# Designing a nanobody against a TIGR04076 family protein

The target is a TIGR04076 family protein from Candidatus Bathyarchaeota archaeon.

Target sequence: MSSKEKYRLVITVKEIRGRCPVYKVGDKITIESPKIIINRTDNLCIHALGAMLSILVPLSHGTSFKQLGLAKKETEKGYIQCLDPGKPYTNGGTVFFEIKREKSLRQTT

Starting nanobody, numbered sequentially along the chain: EVQLVESGGGLVQAGGSLRLSCAASGFTFPIVQTTWYRQAPGKEREWVAAIDINGKTKYADSVKGRFTISRDNSKNTVYLQMNSLKPEDTAVYYCNVRTAEPDGWYEQYWGQGTQVTVSS

A model of the two together, with the target as the first chain:
């Protein structure tokens, strides 16, 4: 936690199976921990945020996607779903997000 | 009855261009996003371009700068202009729409697809 290196997380809707009340394909959520960057975020589903809360800060500080169970191999991208498992268990659908890490600019102040 | 009809696919040489069309009819609820997907044999279907109700466009990295999505509201038709085509663009291209249903959910509908084959 003493490292000055932080990453921007760009979370993109990769796939929607079934129905969703919030997202369209290609929608983005942008995280510069501890902030959600509103002007770089299309919409934020509170259920999807709940699914991601435990991994957003670790990923922002460089924790491996693979170690968090979000990728098959060591990469700078990973995947997570929303909370809705979709049919046959609900009448909704499942959103699959791709998370990419981008290096943010160092702050000088 | 809801229909999505794709057209414009075919065989083209690498470096060439094609324009796909997706004609929509029978929709009673607003279309909030039209998306072109593609699926190559043995691969998962992937989105490549999308346009929303406000005309905002989005592209997958693999096609950015080469493909352009556009809409003609007078014809209820969405187009995909594909330039600088590569053999890896070979796939069945599908049109998908999402509608804002009265219950507040986005429903989705698929066309039957149009084959694009890019030869080297």

Every structure here is predicted, and every binding outcome is computed from those structures rather than measured.

## The CDR3 loop

Our first mutant, Glu107Gly in the nanobody's CDR3, is predicted to weaken binding sharply. The glutamate lies against the target's Arg19 and forms a salt bridge with it. Glycine can do neither, and may also loosen the loop. No reliable binding pose emerges, so the starting design remains our baseline.

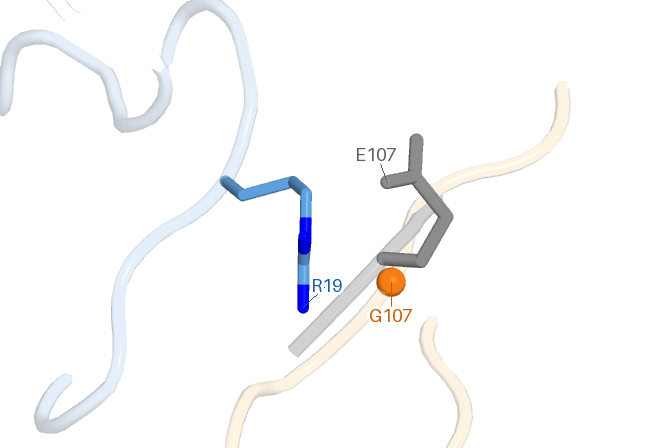
Glu107Gly beside target Arg19, with the old side chain gray, the new one orange and target residues blue, as in all close-ups. Only one of the repeated predictions is pictured each time, with dashes for its possible hydrogen bonds; the text counts only contacts that most of the models share.

Next, Glu101Tyr with Gln108His is also predicted to weaken binding greatly. Glu101 only grazes target Arg19, whereas Gln108 hydrogen-bonds to the target backbone at Ile16 and Gly18. Losing those bonds could matter, but the mutant's placement is uncertain and we cannot separate the substitutions.

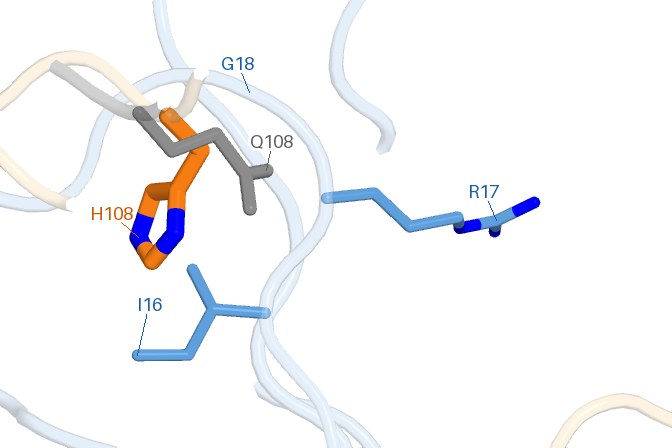
Gln108His with target Ile16, Arg17 and Gly18.

## CDR1 and the base of CDR3

Now we pair Val32Leu in CDR1 with Arg98Ser in CDR3, and binding is predicted to strengthen. Leucine touches target Lys24, as valine does. Serine gives up arginine's packing and backbone hydrogen bond at target Ile16. Elsewhere, nanobody Tyr37 meets target Val25 and Tyr106 meets Pro21, while Lys58 loses its bonds to target Gly26 and Asp42. The nanobody may be settling differently, though neither substitution can take sole credit. This becomes the baseline.

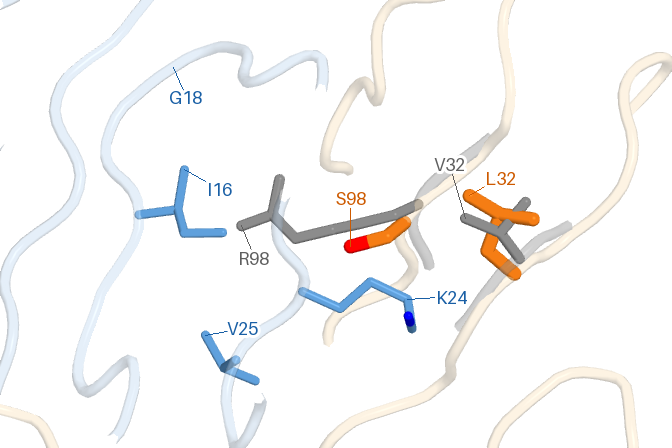
Arg98Ser and Val32Leu with target Ile16, Gly18, Lys24 and Val25.

From there, Ser98Gln is predicted to strengthen binding again. Serine has no lasting contact, but glutamine rests against target Lys24 and hydrogen-bonds to the backbone of Tyr23 and Val25. Its longer, neutral side chain seems to put an amide within reach of that exposed backbone. We carry it forward.

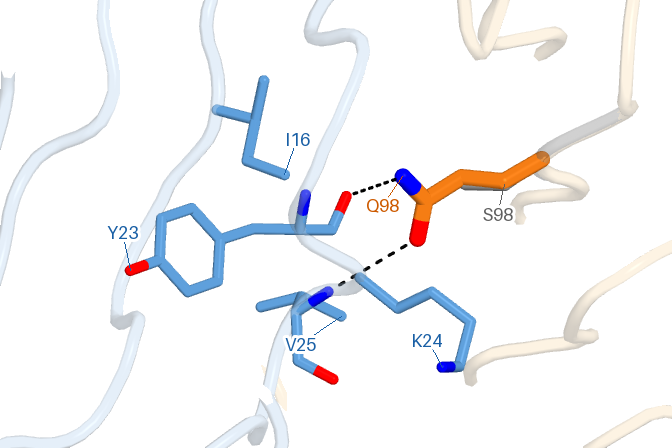
Ser98Gln with target Ile16, Tyr23, Lys24 and Val25.

## CDR3 against the target's loops

Further along CDR3, Trp105Tyr is predicted to strengthen binding. Tryptophan lies across target Arg19, Cys20, Pro21 and Gly92. Tyrosine keeps all of these and adds Asn91, so its slimmer ring may fit better between the loops. Tyr105 joins the baseline.

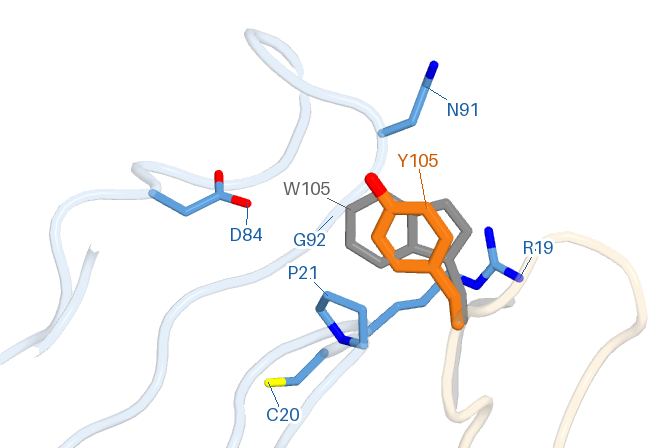
Trp105Tyr with target Arg19, Cys20, Pro21, Asn91 and Gly92.

Combine Leu32Phe with Tyr105Asn, and binding is predicted to weaken severely. Phenylalanine packs against target Lys24, which leucine by now only brushes, but asparagine holds on to Arg19 alone. Nanobody Thr35 and Lys58 also lose contacts with target Val25, and Gln98 its bond to Tyr23. The missing ring is a plausible cause, although the pair leaves that open.

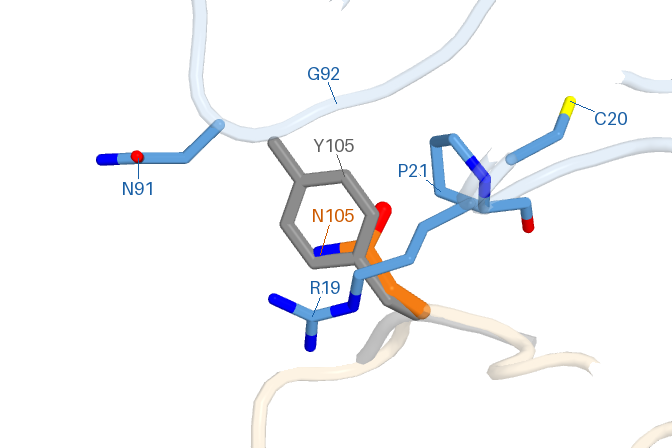
Tyr105Asn with target Arg19, Cys20, Pro21, Asn91 and Gly92.

Tyr105Thr, on its own, is predicted to weaken binding by a wide margin. Threonine still touches target Arg19 and Pro21 but loses Cys20, Asn91 and Gly92. A hydroxyl on a short side chain apparently cannot replace a broad ring.

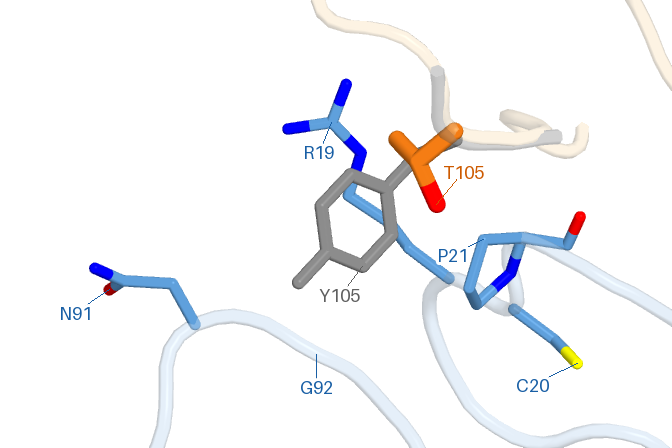
Tyr105Thr with target Arg19, Cys20, Pro21, Asn91 and Gly92.

What about Gln98Arg with Tyr105Trp? Restoring both starting residues is predicted to weaken binding substantially. Arginine turns to target Ile16 and Gly18, abandoning glutamine's hold on Tyr23 through Val25, and tryptophan misses Asn91. Nanobody Lys58 trades its bond to target Val25 for bonds to Gly26 and Asp42, and Tyr106 leaves Lys24. The drop exceeds the earlier gap between tryptophan and tyrosine, suggesting that arginine adds its own cost.

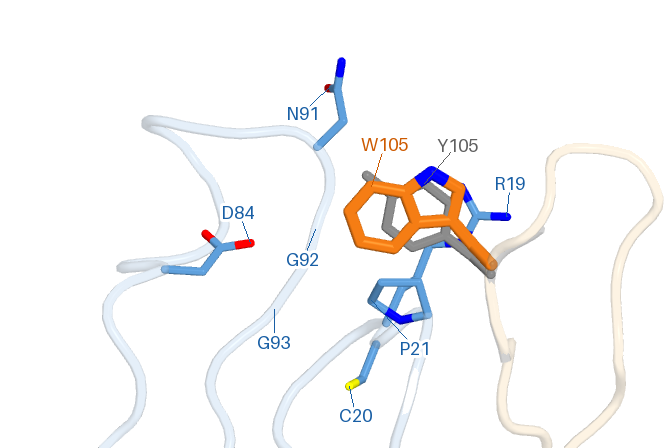
Tyr105Trp with target Arg19, Cys20, Pro21, Asn91 and Gly92.

One position over, Tyr106Ser is predicted to weaken binding. This tyrosine covers the target from Cys20 through Lys24, while its main chain hydrogen-bonds to that of Cys20. Serine keeps the main-chain bond and adds a side-chain bond to the Cys20 backbone, but the packing disappears. Nanobody Thr35 and Gln98 also lose contacts with target Val25. The new bond seems a poor exchange for the ring.

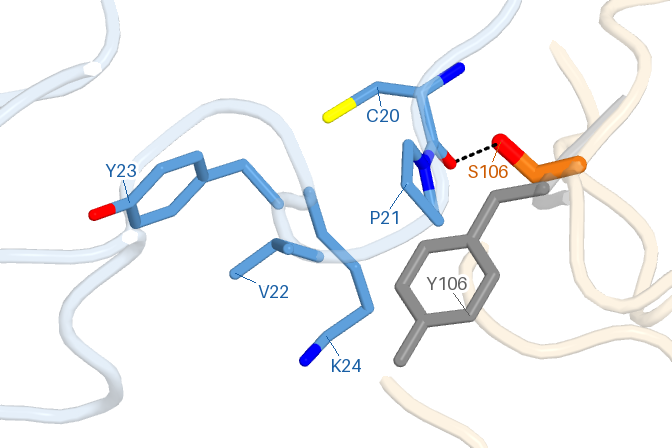
Tyr106Ser with target Cys20 through Lys24.

For Tyr105Val, binding is predicted to weaken markedly. Valine retains target Arg19, Cys20 and Pro21 but falls short of Asn91 and Gly92. Being hydrophobic is apparently insufficient without the reach to span both loops.

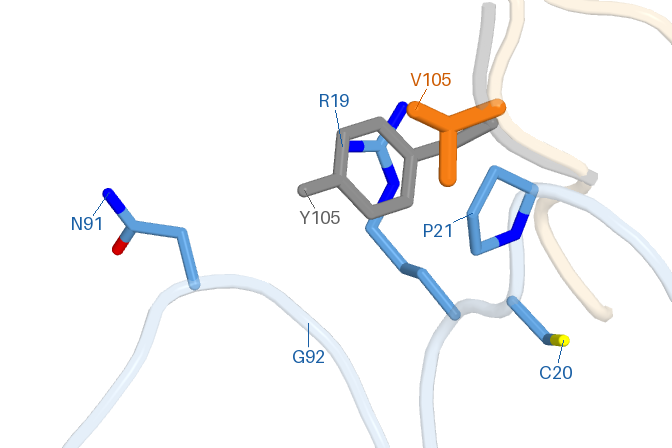
Tyr105Val with target Arg19, Cys20, Pro21, Asn91 and Gly92.

Then comes Asp103Glu, which is predicted to weaken binding. Both acids form a salt bridge with target Arg19, so the contacts do not explain the difference. Glutamate's extra length and flexibility might suit this spot less well.

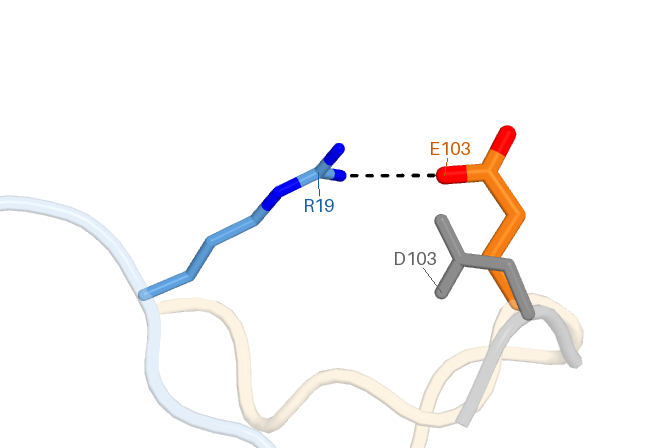
Asp103Glu beside target Arg19.

With Tyr106Gln, too, binding is predicted to weaken. Glutamine preserves the main-chain bond and packing at target Cys20 and hydrogen-bonds to the Pro21 backbone. However, tyrosine's packing from Pro21 through Lys24 is gone, and nanobody Tyr105 slips off Cys20. As with serine, a polar contact seems unable to replace broad coverage.

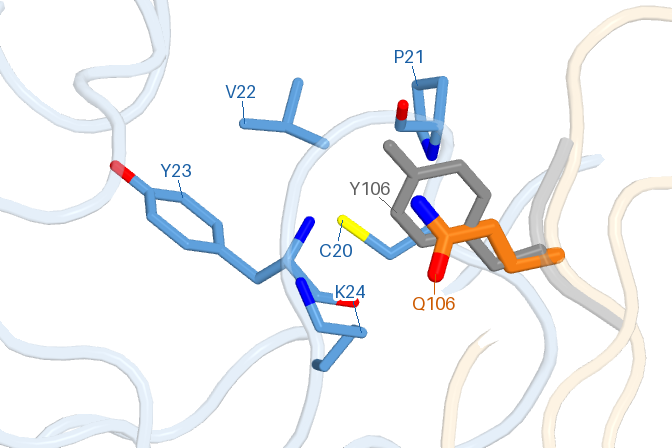
Tyr106Gln with target Cys20 through Lys24.

Gln108Ser is predicted to weaken binding as well. Glutamine bonds to the target backbone at Ile16 and Gly18, while serine, probably too short, finds no stable partner. Nanobody Gln98 also loses its bond to target Val25.

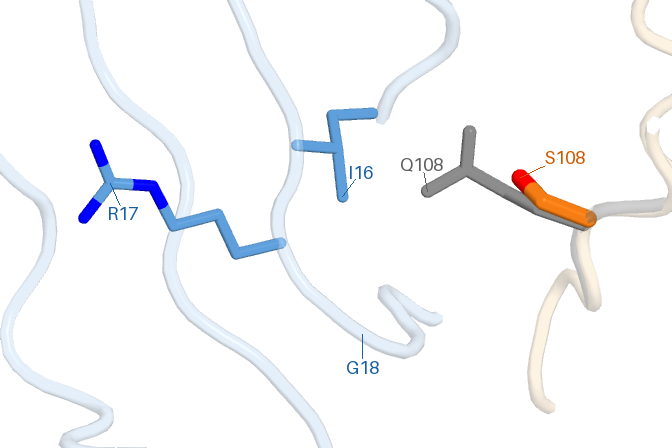
Gln108Ser with target Ile16, Arg17 and Gly18.

At the same position, Gln108Asn is predicted to weaken binding drastically. The shorter amide still bonds to target Gly18 but no longer to Ile16, again suggesting that length matters. The contacts do not tell us why it fares worse than serine.

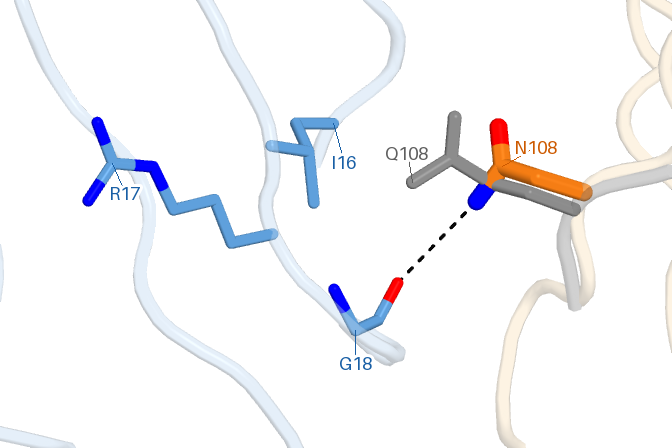
Gln108Asn with target Ile16, Arg17 and Gly18.

Taken together, Gln98Lys and Tyr105Trp are predicted to weaken binding heavily. Lysine touches target Lys24 but lacks glutamine's backbone bonds to Tyr23 and Val25, and tryptophan again misses Asn91. Nanobody Lys58 shifts from target Val25 to Gly26 and Asp42, as it does with Arg98. Tryptophan alone carries a smaller penalty, so lysine probably contributes, perhaps partly by placing a positive charge beside Lys24.

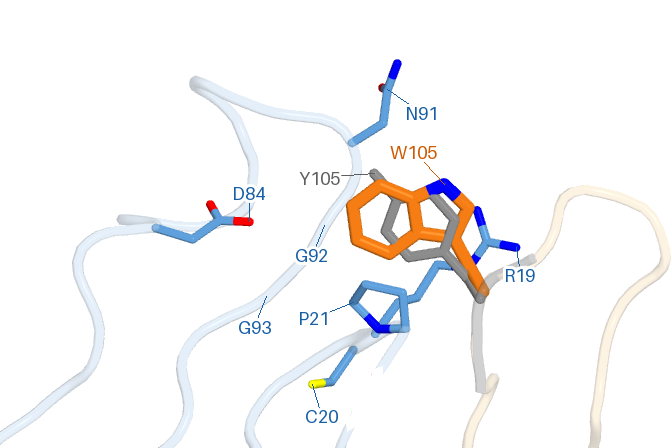
Tyr105Trp with target Arg19, Cys20, Pro21, Asn91 and Gly92.

We turn to Tyr105Asp, where binding is predicted to weaken steeply. Aspartate gains a salt bridge with target Arg19 but gives up Cys20, Pro21, Asn91 and Gly92. With nanobody Asp103 and Glu107 already pairing with that arginine, another acid probably offers little in return.

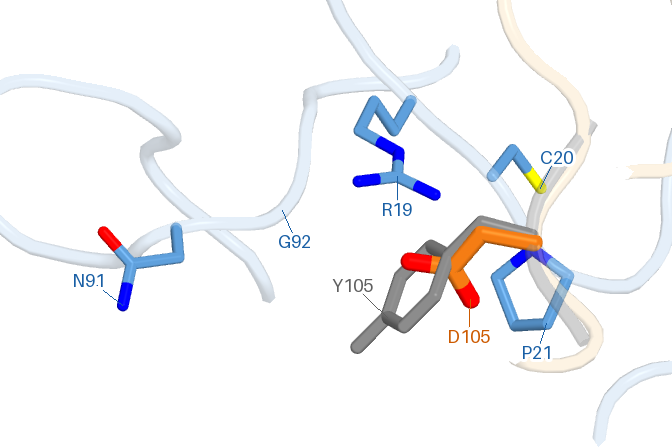
Tyr105Asp with target Arg19, Cys20, Pro21, Asn91 and Gly92.

## CDR2 and CDR1

Lys56Ile in CDR2, together with Tyr105Trp, is predicted to weaken binding. Isoleucine loses lysine's salt bridge to target Asp42 and makes no steady contact instead, while tryptophan loses Asn91. Since tryptophan alone already trails tyrosine, we cannot say how much the salt bridge is worth.

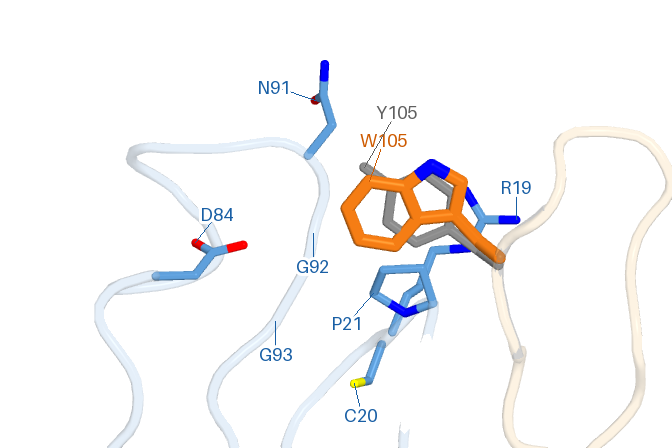
Tyr105Trp with target Arg19, Cys20, Pro21, Asn91 and Gly92.

In CDR1, Gln33Val is predicted to weaken binding greatly. Valine still packs against target Lys24 but cannot make glutamine's hydrogen bond to the Val25 backbone. Nanobody Thr35 loses target Val25, Trp47 loses Gly26, and the backbone bond from Lys58 moves from Val25 to Gly26. Gln33 may therefore help seat this whole face of the nanobody.

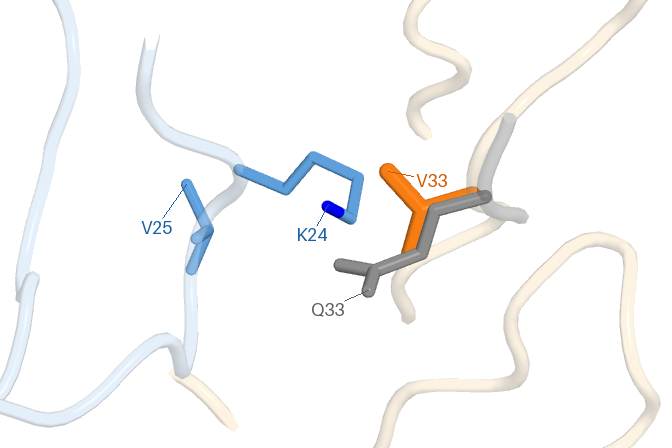
Gln33Val with target Lys24 and Val25.

## The assembled interface

The best design carries Val32Leu, Arg98Gln and Trp105Tyr. It is predicted to bind far more strongly than the starting nanobody, with a confidently modelled interface.

Final sequence: EVQLVESGGGLVQAGGSLRLSCAASGFTFPILQTTWYRQAPGKEREWVAAIDINGKTKYADSVKGRFTISRDNSKNTVYLQMNSLKPEDTAVYYCNVQTAEPDGYYEQYWGQGTQVTVSS

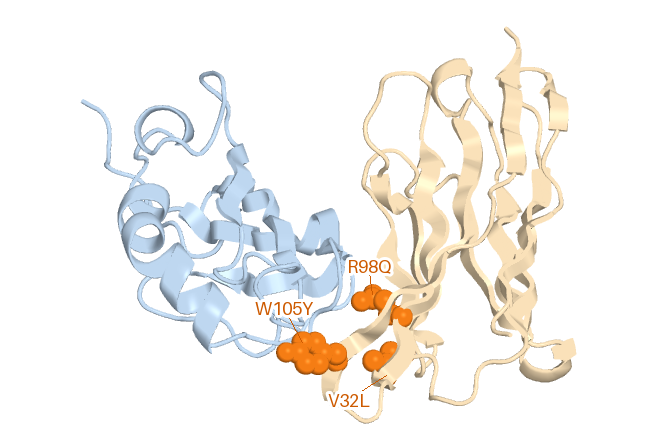
The final complex, with the target pale blue, the nanobody pale orange and side chains that differ from the start as orange spheres.

## What this target wants

The predictions favor broad aromatic coverage of the target's loops. Tyrosine at nanobody position 105 spans from Arg19, Cys20 and Pro21 across to Asn91 and Gly92, and tyrosine at 106 covers Cys20 through Lys24. Tryptophan is the runner-up at 105. Smaller, nonaromatic replacements fare poorly at both positions, even when they add a hydrogen bond or salt bridge.

They also favor long, neutral amides that reach the target's backbone: Gln33 to Val25, Gln98 to Tyr23 and Val25, and Gln108 to Ile16 and Gly18. Avoid shortening these, and probably avoid a positive charge at 98.

Around target Arg19, the preference is for keeping the nanobody's acids, with glutamate at 107 and aspartate rather than glutamate at 103.

The remaining modelled contacts are not tested in isolation. Nanobody Thr35, Tyr37 and Trp47 pack around target Val25, while Lys56, Lys58 and Asp61 pair with target Asp42, Asp27 and Lys100, respectively. The clearest predicted preferences are for rings that cover the loops and glutamines long enough to reach the backbone.